# Side-chain changes in a minibinder against a DUF7793 protein

The target, a DUF7793 domain-containing protein from Bacteroidota (possibly one domain of it): MKKIITKTAEFSLDKRGFLKIVFLNNTEDIDESEVNIHIKAAGEIAGYSKLAVLADVRLGSHSIDKKAKEMIATYNMKKAEAIIINSLAHRIIGNFYLKLSKRMNKNFPVKLFLNEKEAIQWLLTYV

The starting binder, a helical protein of 90 residues: SREDEEREAFLDTVGENSSDAELERIFRSNPVFRFLDEIGQPDDPAVWSNPRIERAFDDFADYLVDERYRKAFEAYRELVRLAIELRAKR

Folding the sequences together gives this model.
Amino acid sequence: MKKIITKTAEFSLDKRGFLKIVFLNNTEDIDESEVNIHIKAAGEIAGYSKLAVLADVRLGSHSIDKKAKEMIATYNMKKAEAIIINSLAHRIIGNFYLKLSKRMNKNFPVKLFLNEKEAIQWLLTYV
Amino acid sequence: SREDEEREAFLDTVGENSSDAELERIFRSNPVFRFLDEIGQPDDPAVWSNPRIERAFDDFADYLVDERYRKAFEAYRELVRLAIELRAKR
Repeated sequence: MKKIITKTAEFSLDKRGFLKIVFLNNTEDIDESEVNIHIKAAGEIAGYSKLAVLADVRLGSHSIDKKAKEMIATYNMKKAEAIIINSLAHRIIGNFYLKLSKRMNKNFPVKLFLNEKEAIQWLLTYV
Repeated sequence: SREDEEREAFLDTVGENSSDAELERIFRSNPVFRFLDEIGQPDDPAVWSNPRIERAFDDFADYLVDERYRKAFEAYRELVRLAIELRAKR
């Protein structure tokens, strides 16, 4: 099973057919350079195709600068995105991301979840 | 509690003393969001599903995207107040 590990996240293809991104337990910043690395890693894992994406941010405490947030919000190679959070701070960041993504005319659903089972159940309807 | 009173007093001080540019900088850093992590419990459905909290989260996100940092700060203070209030009622 292929995995790509960056400074901030681990990328892999789940056997159920979705891209899995698990943010690491560290405080590395996510800047433009790191987002470019994430995009490349996602492409290599996904074969440069659109996939449903599971993003697990529960361990993450990474600061994301404004330009990096905009780059993430405009990335559209996703069928759907489920984001697993575990704090109110994550919910603030997630809601901002959802609103920014809508402003940037993304056309795939994004949803926040408090637990992994519900996130995967929802996400599998888009696989 | 004394910690909650200190948090609210800190937010009052920030509101009184910060320009829009300083508020923008505060929302880019992590200290303000840490208050919510210290208050909220991830596994408490009363906090996560409360419609007043949902509305405050929605307003905060809208104001941030529109770069209305004074309004975003007001929405954030409402979030902190509601989280404290809901925790105290448990």

The site centred on a helical stretch of the target, where hydrophobic L88, I92, F96 and L100 lay among positively charged R91, K99 and R103. The target's S87 and L114 sat in nearby loops, and K66 belonged to another helix. All structures and outcomes here came from prediction rather than measurement, and real binding may differ.

Each design was made from, and compared with, the best one so far, called the reference. At first that was the starting binder.

## G40S+E54Q

G40S+E54Q gave a much poorer predicted binder. The binder's loop residue G40 had only grazed the target's L88, and its E54 had only grazed R91. The new complex could not be placed reliably, and such light contacts do not explain the drop. The loop may have needed glycine's flexibility.

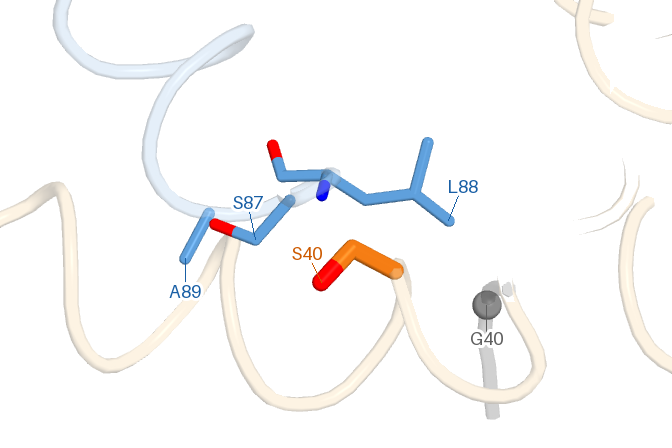
G40S overlaid on the earlier pose near target S87, L88 and A89, with the old side chain gray, the new one orange and target residues blue. The close-ups each come from a single predicted structure, whose polar contacts are dashed; the text goes by what most predictions agree on, which may be fewer bonds.

## D62E+L64P

With D62E+L64P, the design was again a much poorer predicted binder. In the binder's helix 5, D62 had formed a salt bridge with the target's K99, and L64 had rested against F96. No dependable pose emerged. Glutamate keeps the charge, but proline lacks the backbone hydrogen that helices rely on, making it the likelier culprit.

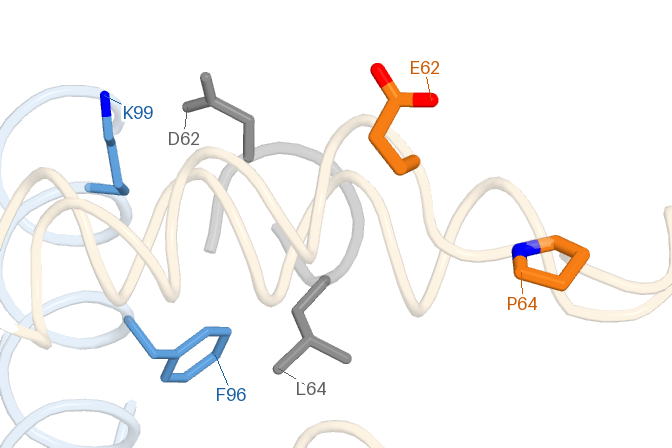
D62E+L64P overlaid on the earlier pose, with target F96 and K99.

## A61S+L64Y

A61S+L64Y made a poorer predicted binder, with an uncertain placement. The binder's small A61 had fitted against the target's N95 and K99, while L64 met F96. Both changes added a hydroxyl, and tyrosine added bulk too, which may have suited this close fit badly.

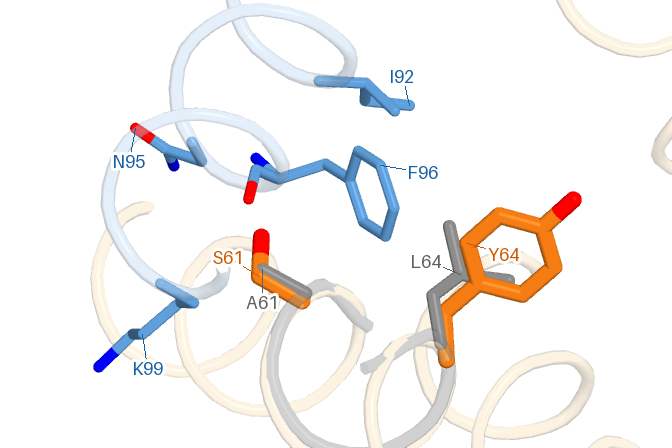
A61S+L64Y beside target I92, N95, F96 and K99.

## F57D+L64P

The F57D+L64P design was a far poorer predicted binder, and its pose was unreliable. The binder's F57 had covered the target's L88, R91 and I92. Aspartate put a charge where a greasy ring had been, while proline threatened the same helix. Either could have been enough.

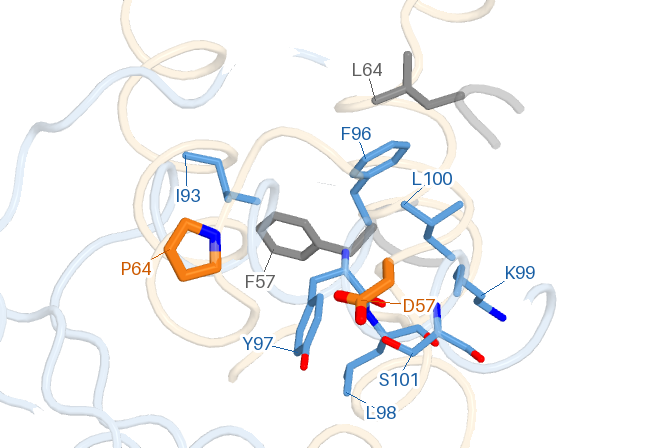
F57D+L64P overlaid on the earlier pose, with target I93 and F96 through S101.

## D62E+D66N

Combining D62E+D66N produced a poorer predicted binder. These two binder aspartates had paired with the target's K99 and R103, respectively. One became longer and the other neutral. Weakened charge pairing is a plausible cause, though there was no trustworthy pose in which to check.

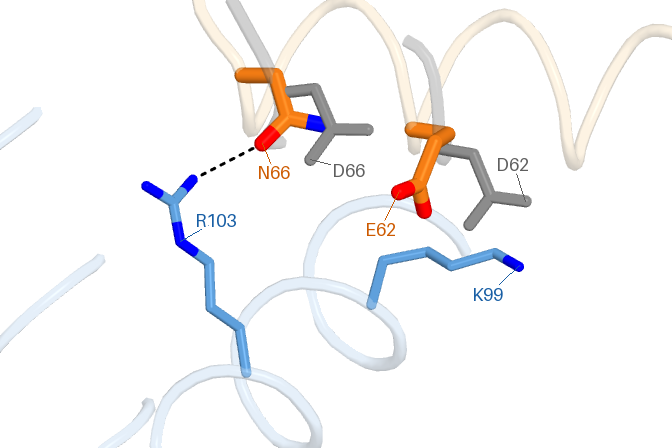
D62E+D66N with target K99 and R103.

## D37M+D62E

D37M+D62E was also a poorer predicted binder, with no settled position on the target. D37, in the binder's helix 3, had hydrogen-bonded to the target's S87 and the backbone of A89, a role methionine is ill equipped for. D62E had still not appeared alone, so its share was unknown.

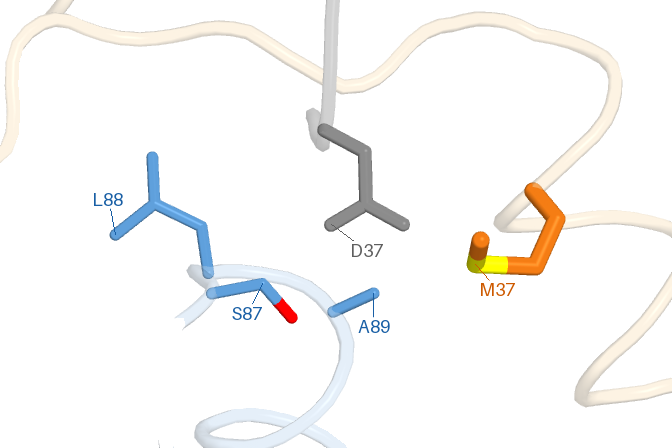
D37M overlaid on the earlier pose, with target S87, L88 and A89.

## E54D+V65A

A poorer predicted binder came from E54D+V65A. The binder's E54 had made little contact, but V65 had nestled among the target's F96, K99, L100 and R103. Alanine probably left that space underfilled, although the new arrangement was too uncertain to show it.

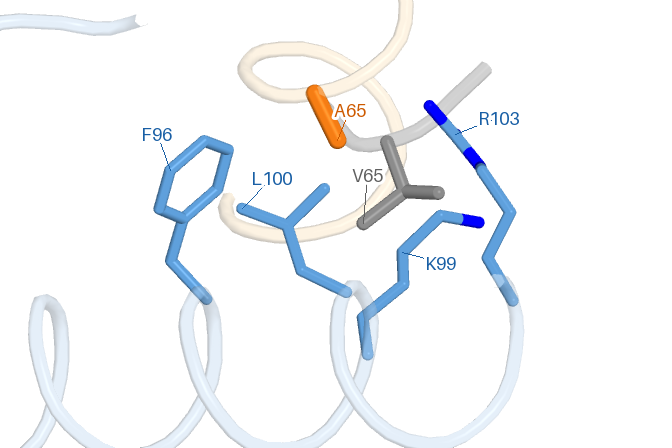
V65A among target F96, K99, L100 and R103.

## R28D+F57I

R28D+F57I yielded a better predicted binder and became the reference. R28, in the binder's helix 2, had held a positive charge close to the target's K66. Aspartate removed that mismatch, formed a salt bridge with the target's K69, hydrogen-bonded to the backbone of its K66 and lay against its D65.

At binder position 57, isoleucine kept the contacts with target R91 and I92 and traded L88 for N95. New links also appeared from binder E24 to target K66, from the backbone of binder F27 to target K69, and from binder N30 to the target's S61 backbone. The charge reversal offers an appealing explanation, but the two changes were never separated.

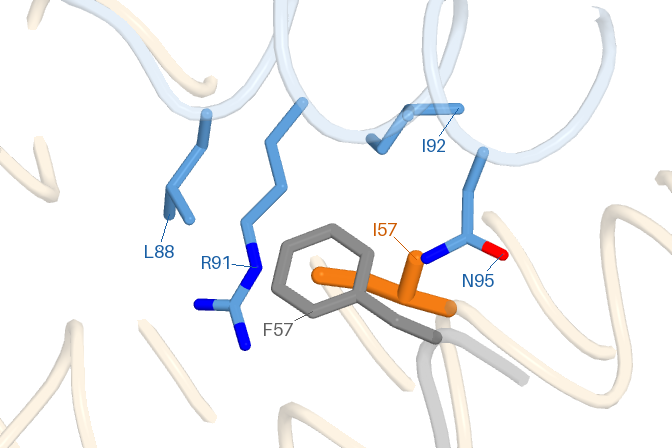
F57I with target L88, R91, I92 and N95.

## F60W+L64Y

Against this new reference, F60W+L64Y was a much poorer predicted binder. The binder's F60 and L64 had leaned on the target's I92 and F96, respectively. Two larger side chains on one turn of helix may have crowded the interface, but no clear pose remained to confirm this.

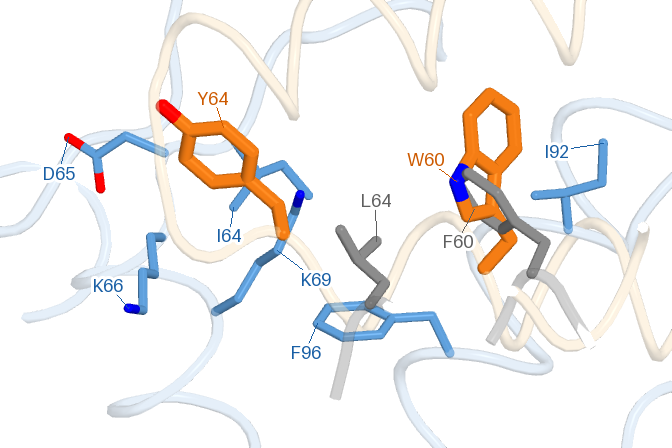
F60W+L64Y overlaid on the earlier pose, with target I64, D65, K66, K69, I92 and F96.

## D62N+L79F

D62N+L79F left a far poorer predicted binder that could not be positioned with confidence. Asparagine removed the binder charge that had paired with the target's K99. In the binder's helix 6, phenylalanine enlarged a side chain already touching the target's I92. Lost attraction and crowding were both possible.

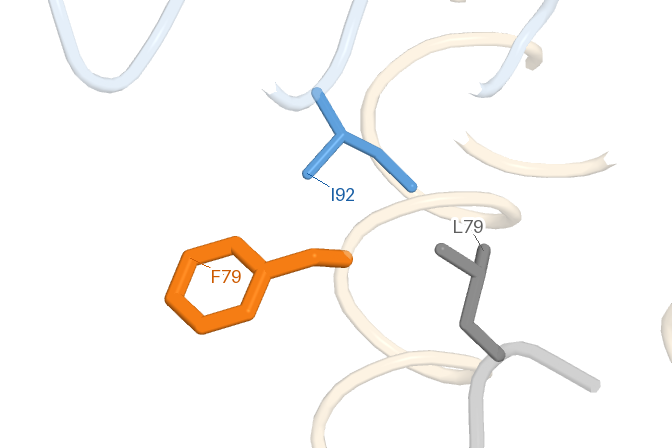
L79F overlaid on the earlier pose, with target I92.

## N30L+I57D

The N30L+I57D pair made a much poorer predicted binder, again without a reliable pose. The binder's N30 had hydrogen-bonded with the target's loop at S61 and S63, and leucine's side chain cannot make such bonds. Binder I57 had sat against target R91, I92 and N95. As before, aspartate there probably made a poor cover for I92, despite the nearby arginine.

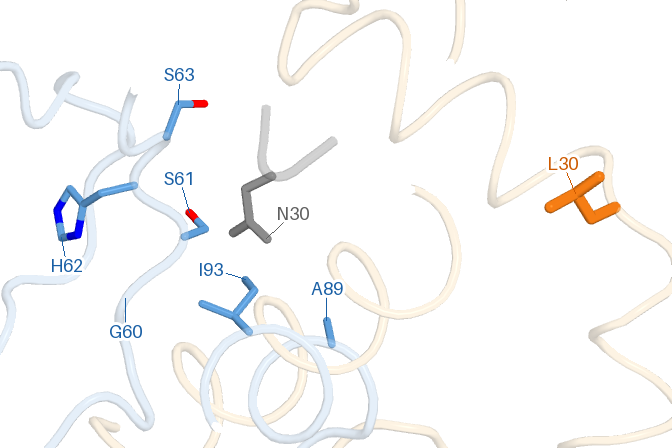
N30L overlaid on the earlier pose, with target G60, S61, H62, S63, A89 and I93.

## E24A+Y69L

With E24A+Y69L came another far poorer predicted binder. Both binder residues had held the target's K66, E24 through a salt bridge and Y69 through a hydrogen bond. The new pose was doubtful, but neither replacement has a polar side chain, suggesting that this lysine needed its partners.

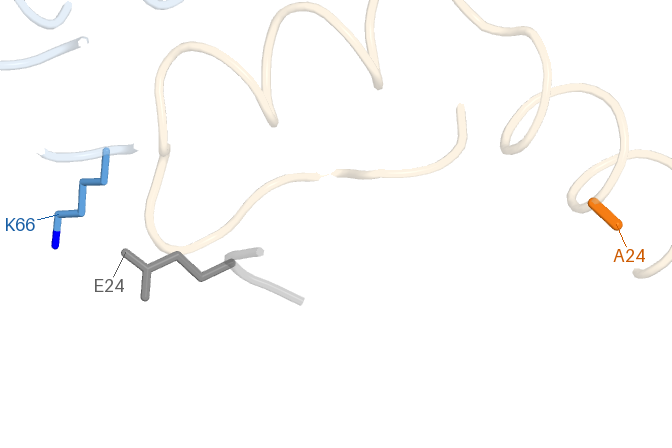
E24A overlaid on the earlier pose, with target K66.

## D28Q+V65N

D28Q+V65N was a poorer predicted binder. Neutral glutamine at binder position 28 lost the salt bridge to the target's K69 and merely brushed K66. The binder's F27 and N30 lost their hydrogen bonds to the target too, as though that edge had loosened. The binder's N65 still reached target F96, L100 and R103, but lost K99 and set a polar amide against hydrophobic neighbours.

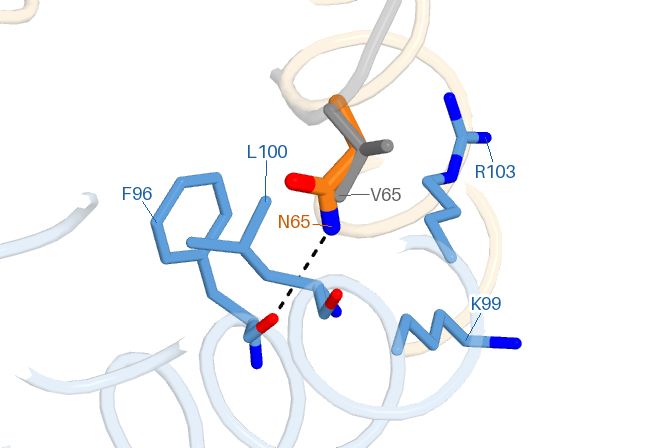
V65N among target F96, K99, L100 and R103.

## F33Y+E67D

F33Y+E67D gave a better predicted binder, which took over as the reference. Tyrosine in the binder's helix 3 touched the same target residues as phenylalanine had: A89, I92 and I93. Shortening the binder's loop residue E67 removed an unfavourable approach to the target's E70, but also a steady salt bridge to K66.

Binder N30 also lost its bond to the target's S61 backbone, and binder W48 its contact with target L88. Relief of repulsion may have helped, but the contacts do not clearly explain the gain.

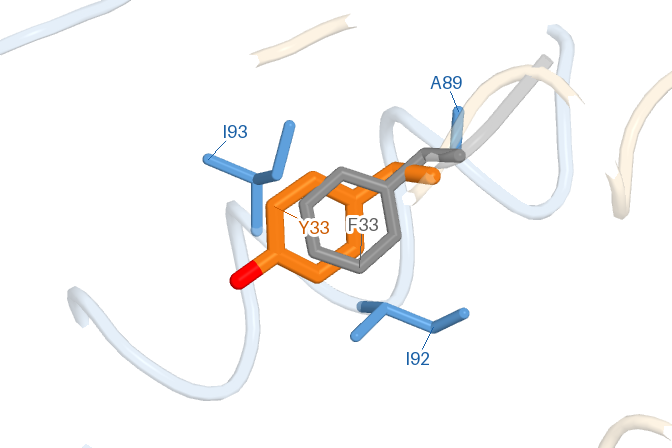
F33Y against target A89, I92 and I93.

## D37A+E54D

The design carrying D37A+E54D was a poorer predicted binder. Alanine at binder position 37 gave up the hydrogen bonds to the target's S87 and A89 backbone, keeping only a faint touch on A89. Binder D54 gained a salt bridge with target R91, and binder L36 reached A89. Those gains apparently could not replace the aspartate's bonds, a reading consistent with the earlier D37M design.

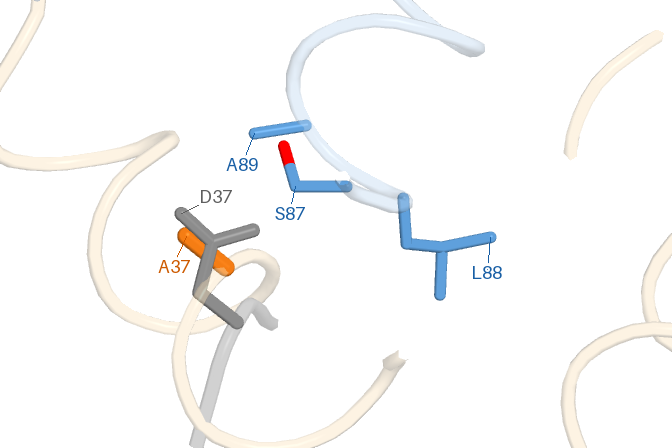
D37A with target S87, L88 and A89.

## D28Y+V65D

D28Y+V65D resulted in a much poorer predicted binder. Tyrosine at binder position 28 lay against the target's K66 but lost the K69 salt bridge and the hydrogen bonds to the target's I64 and K66 backbone. Neighbouring F27 and N30 in the binder also shed contacts.

The binder's new D65 paired with target R103 but no longer touched K99 or L100. The added salt bridge seemingly did not offset the losses at the two positions.

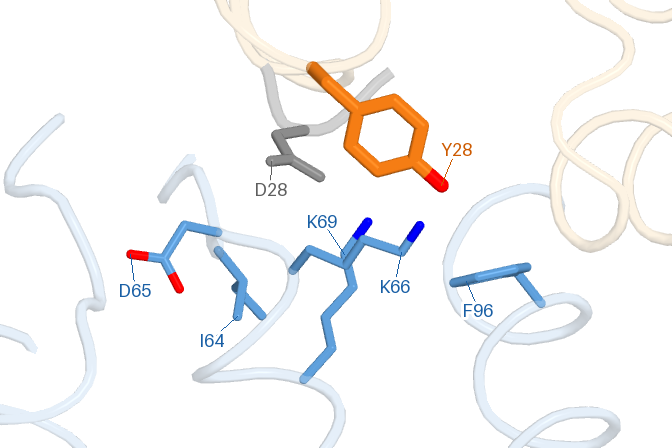
D28Y with target I64, D65, K66, K69 and F96.

## D44L+W48L

D44L+W48L, both in the binder's helix 4, made a better predicted binder and were carried forward. D44 had made no lasting contact, whereas leucine lay across the target's N86, S87 and L88. The smaller L48 kept target R91 and L114, though it lost I85 and a backbone hydrogen bond to R91.

Binder P45 now reached target L114, and the backbone of binder I57 bonded to target N95. Spreading hydrophobic contact along the helix may have suited this surface better than one large ring.

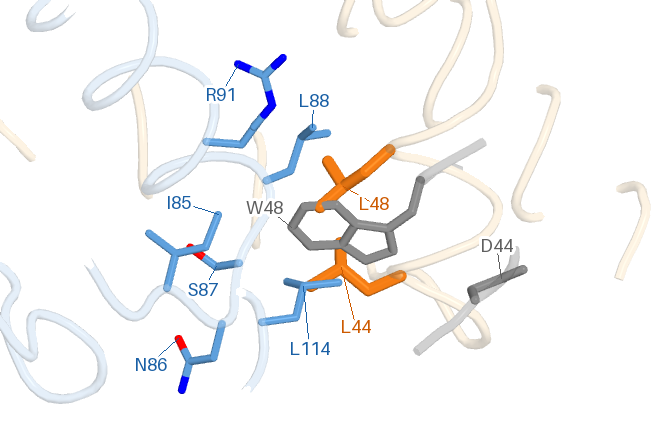
D44L+W48L with target I85, N86, S87, L88, R91 and L114.

## I39A+L64Y

I39A+L64Y produced a far poorer predicted binder. Binder position 39 had no steady target contact before or after, but Y64 lost leucine's contact with the target's F96. The pose shifted, separating binder P45 and L48 from target L114, and binder I57 from target R91. Tyrosine may have fitted badly, as in its earlier pairings, though I39A could also have disturbed the binder's own fold.

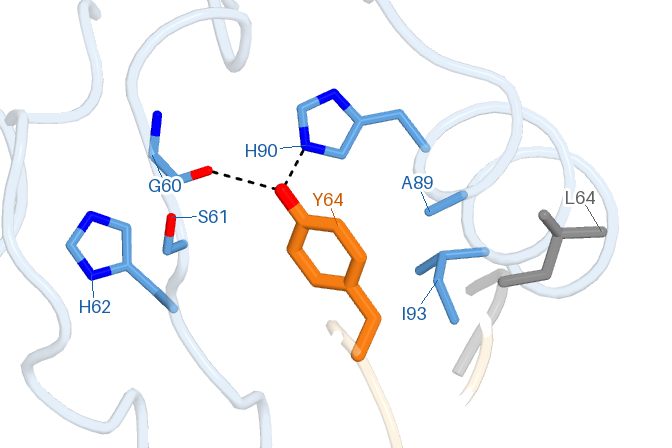
L64Y with the old binder overlaid on the new pose, near target G60, S61, H62, A89, H90 and I93.

## What this target wants from a binder

The best design combined R28D+F33Y+D44L+W48L+F57I+E67D. It was a far better predicted binder than the start, with a confidently modelled interface in which binder N30 again bonded to the target's S61 backbone and binder D67 paired with target K66.

Its sequence: SREDEEREAFLDTVGENSSDAELERIFDSNPVYRFLDEIGQPDLPAVLSNPRIERAIDDFADYLVDDRYRKAFEAYRELVRLAIELRAKR

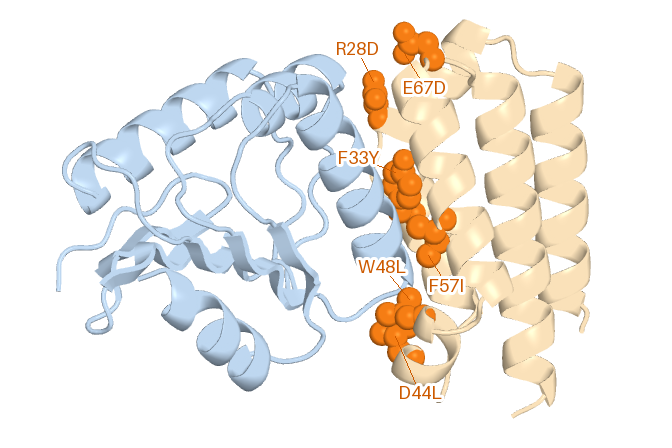
The whole final complex, with the target pale blue, the binder pale orange and side chains that differ from the start as orange spheres.

The predictions favoured a closely fitted hydrophobic centre. Binder Y33, I57, F60 and L79 surrounded the target's I92, while small A61 and aliphatic L64 and V65 met its F96. Binder L36, L44, P45 and L48 extended this cover over target L88 and L114.

Around that centre, they favoured acidic binder residues facing positive target ones: E24 and D67 at K66, D28 at K69, D58 and D62 at K99, and D66 at R103. Hydrogen-bonding side chains suited the edges, with binder N30 at the target's S61 loop and binder D37 at its S87 and A89.

Changes came in pairs, so individual lessons remain inferences. Still, the predictions argued against proline or tyrosine at binder position 64, aspartate at 57, a smaller or polar residue at 65, extra bulk around target I92, and removing the binder's acids at 24, 28, 37, 62 or 66. A new salt bridge did not rescue designs that gave up established hydrogen bonds or hydrophobic contacts.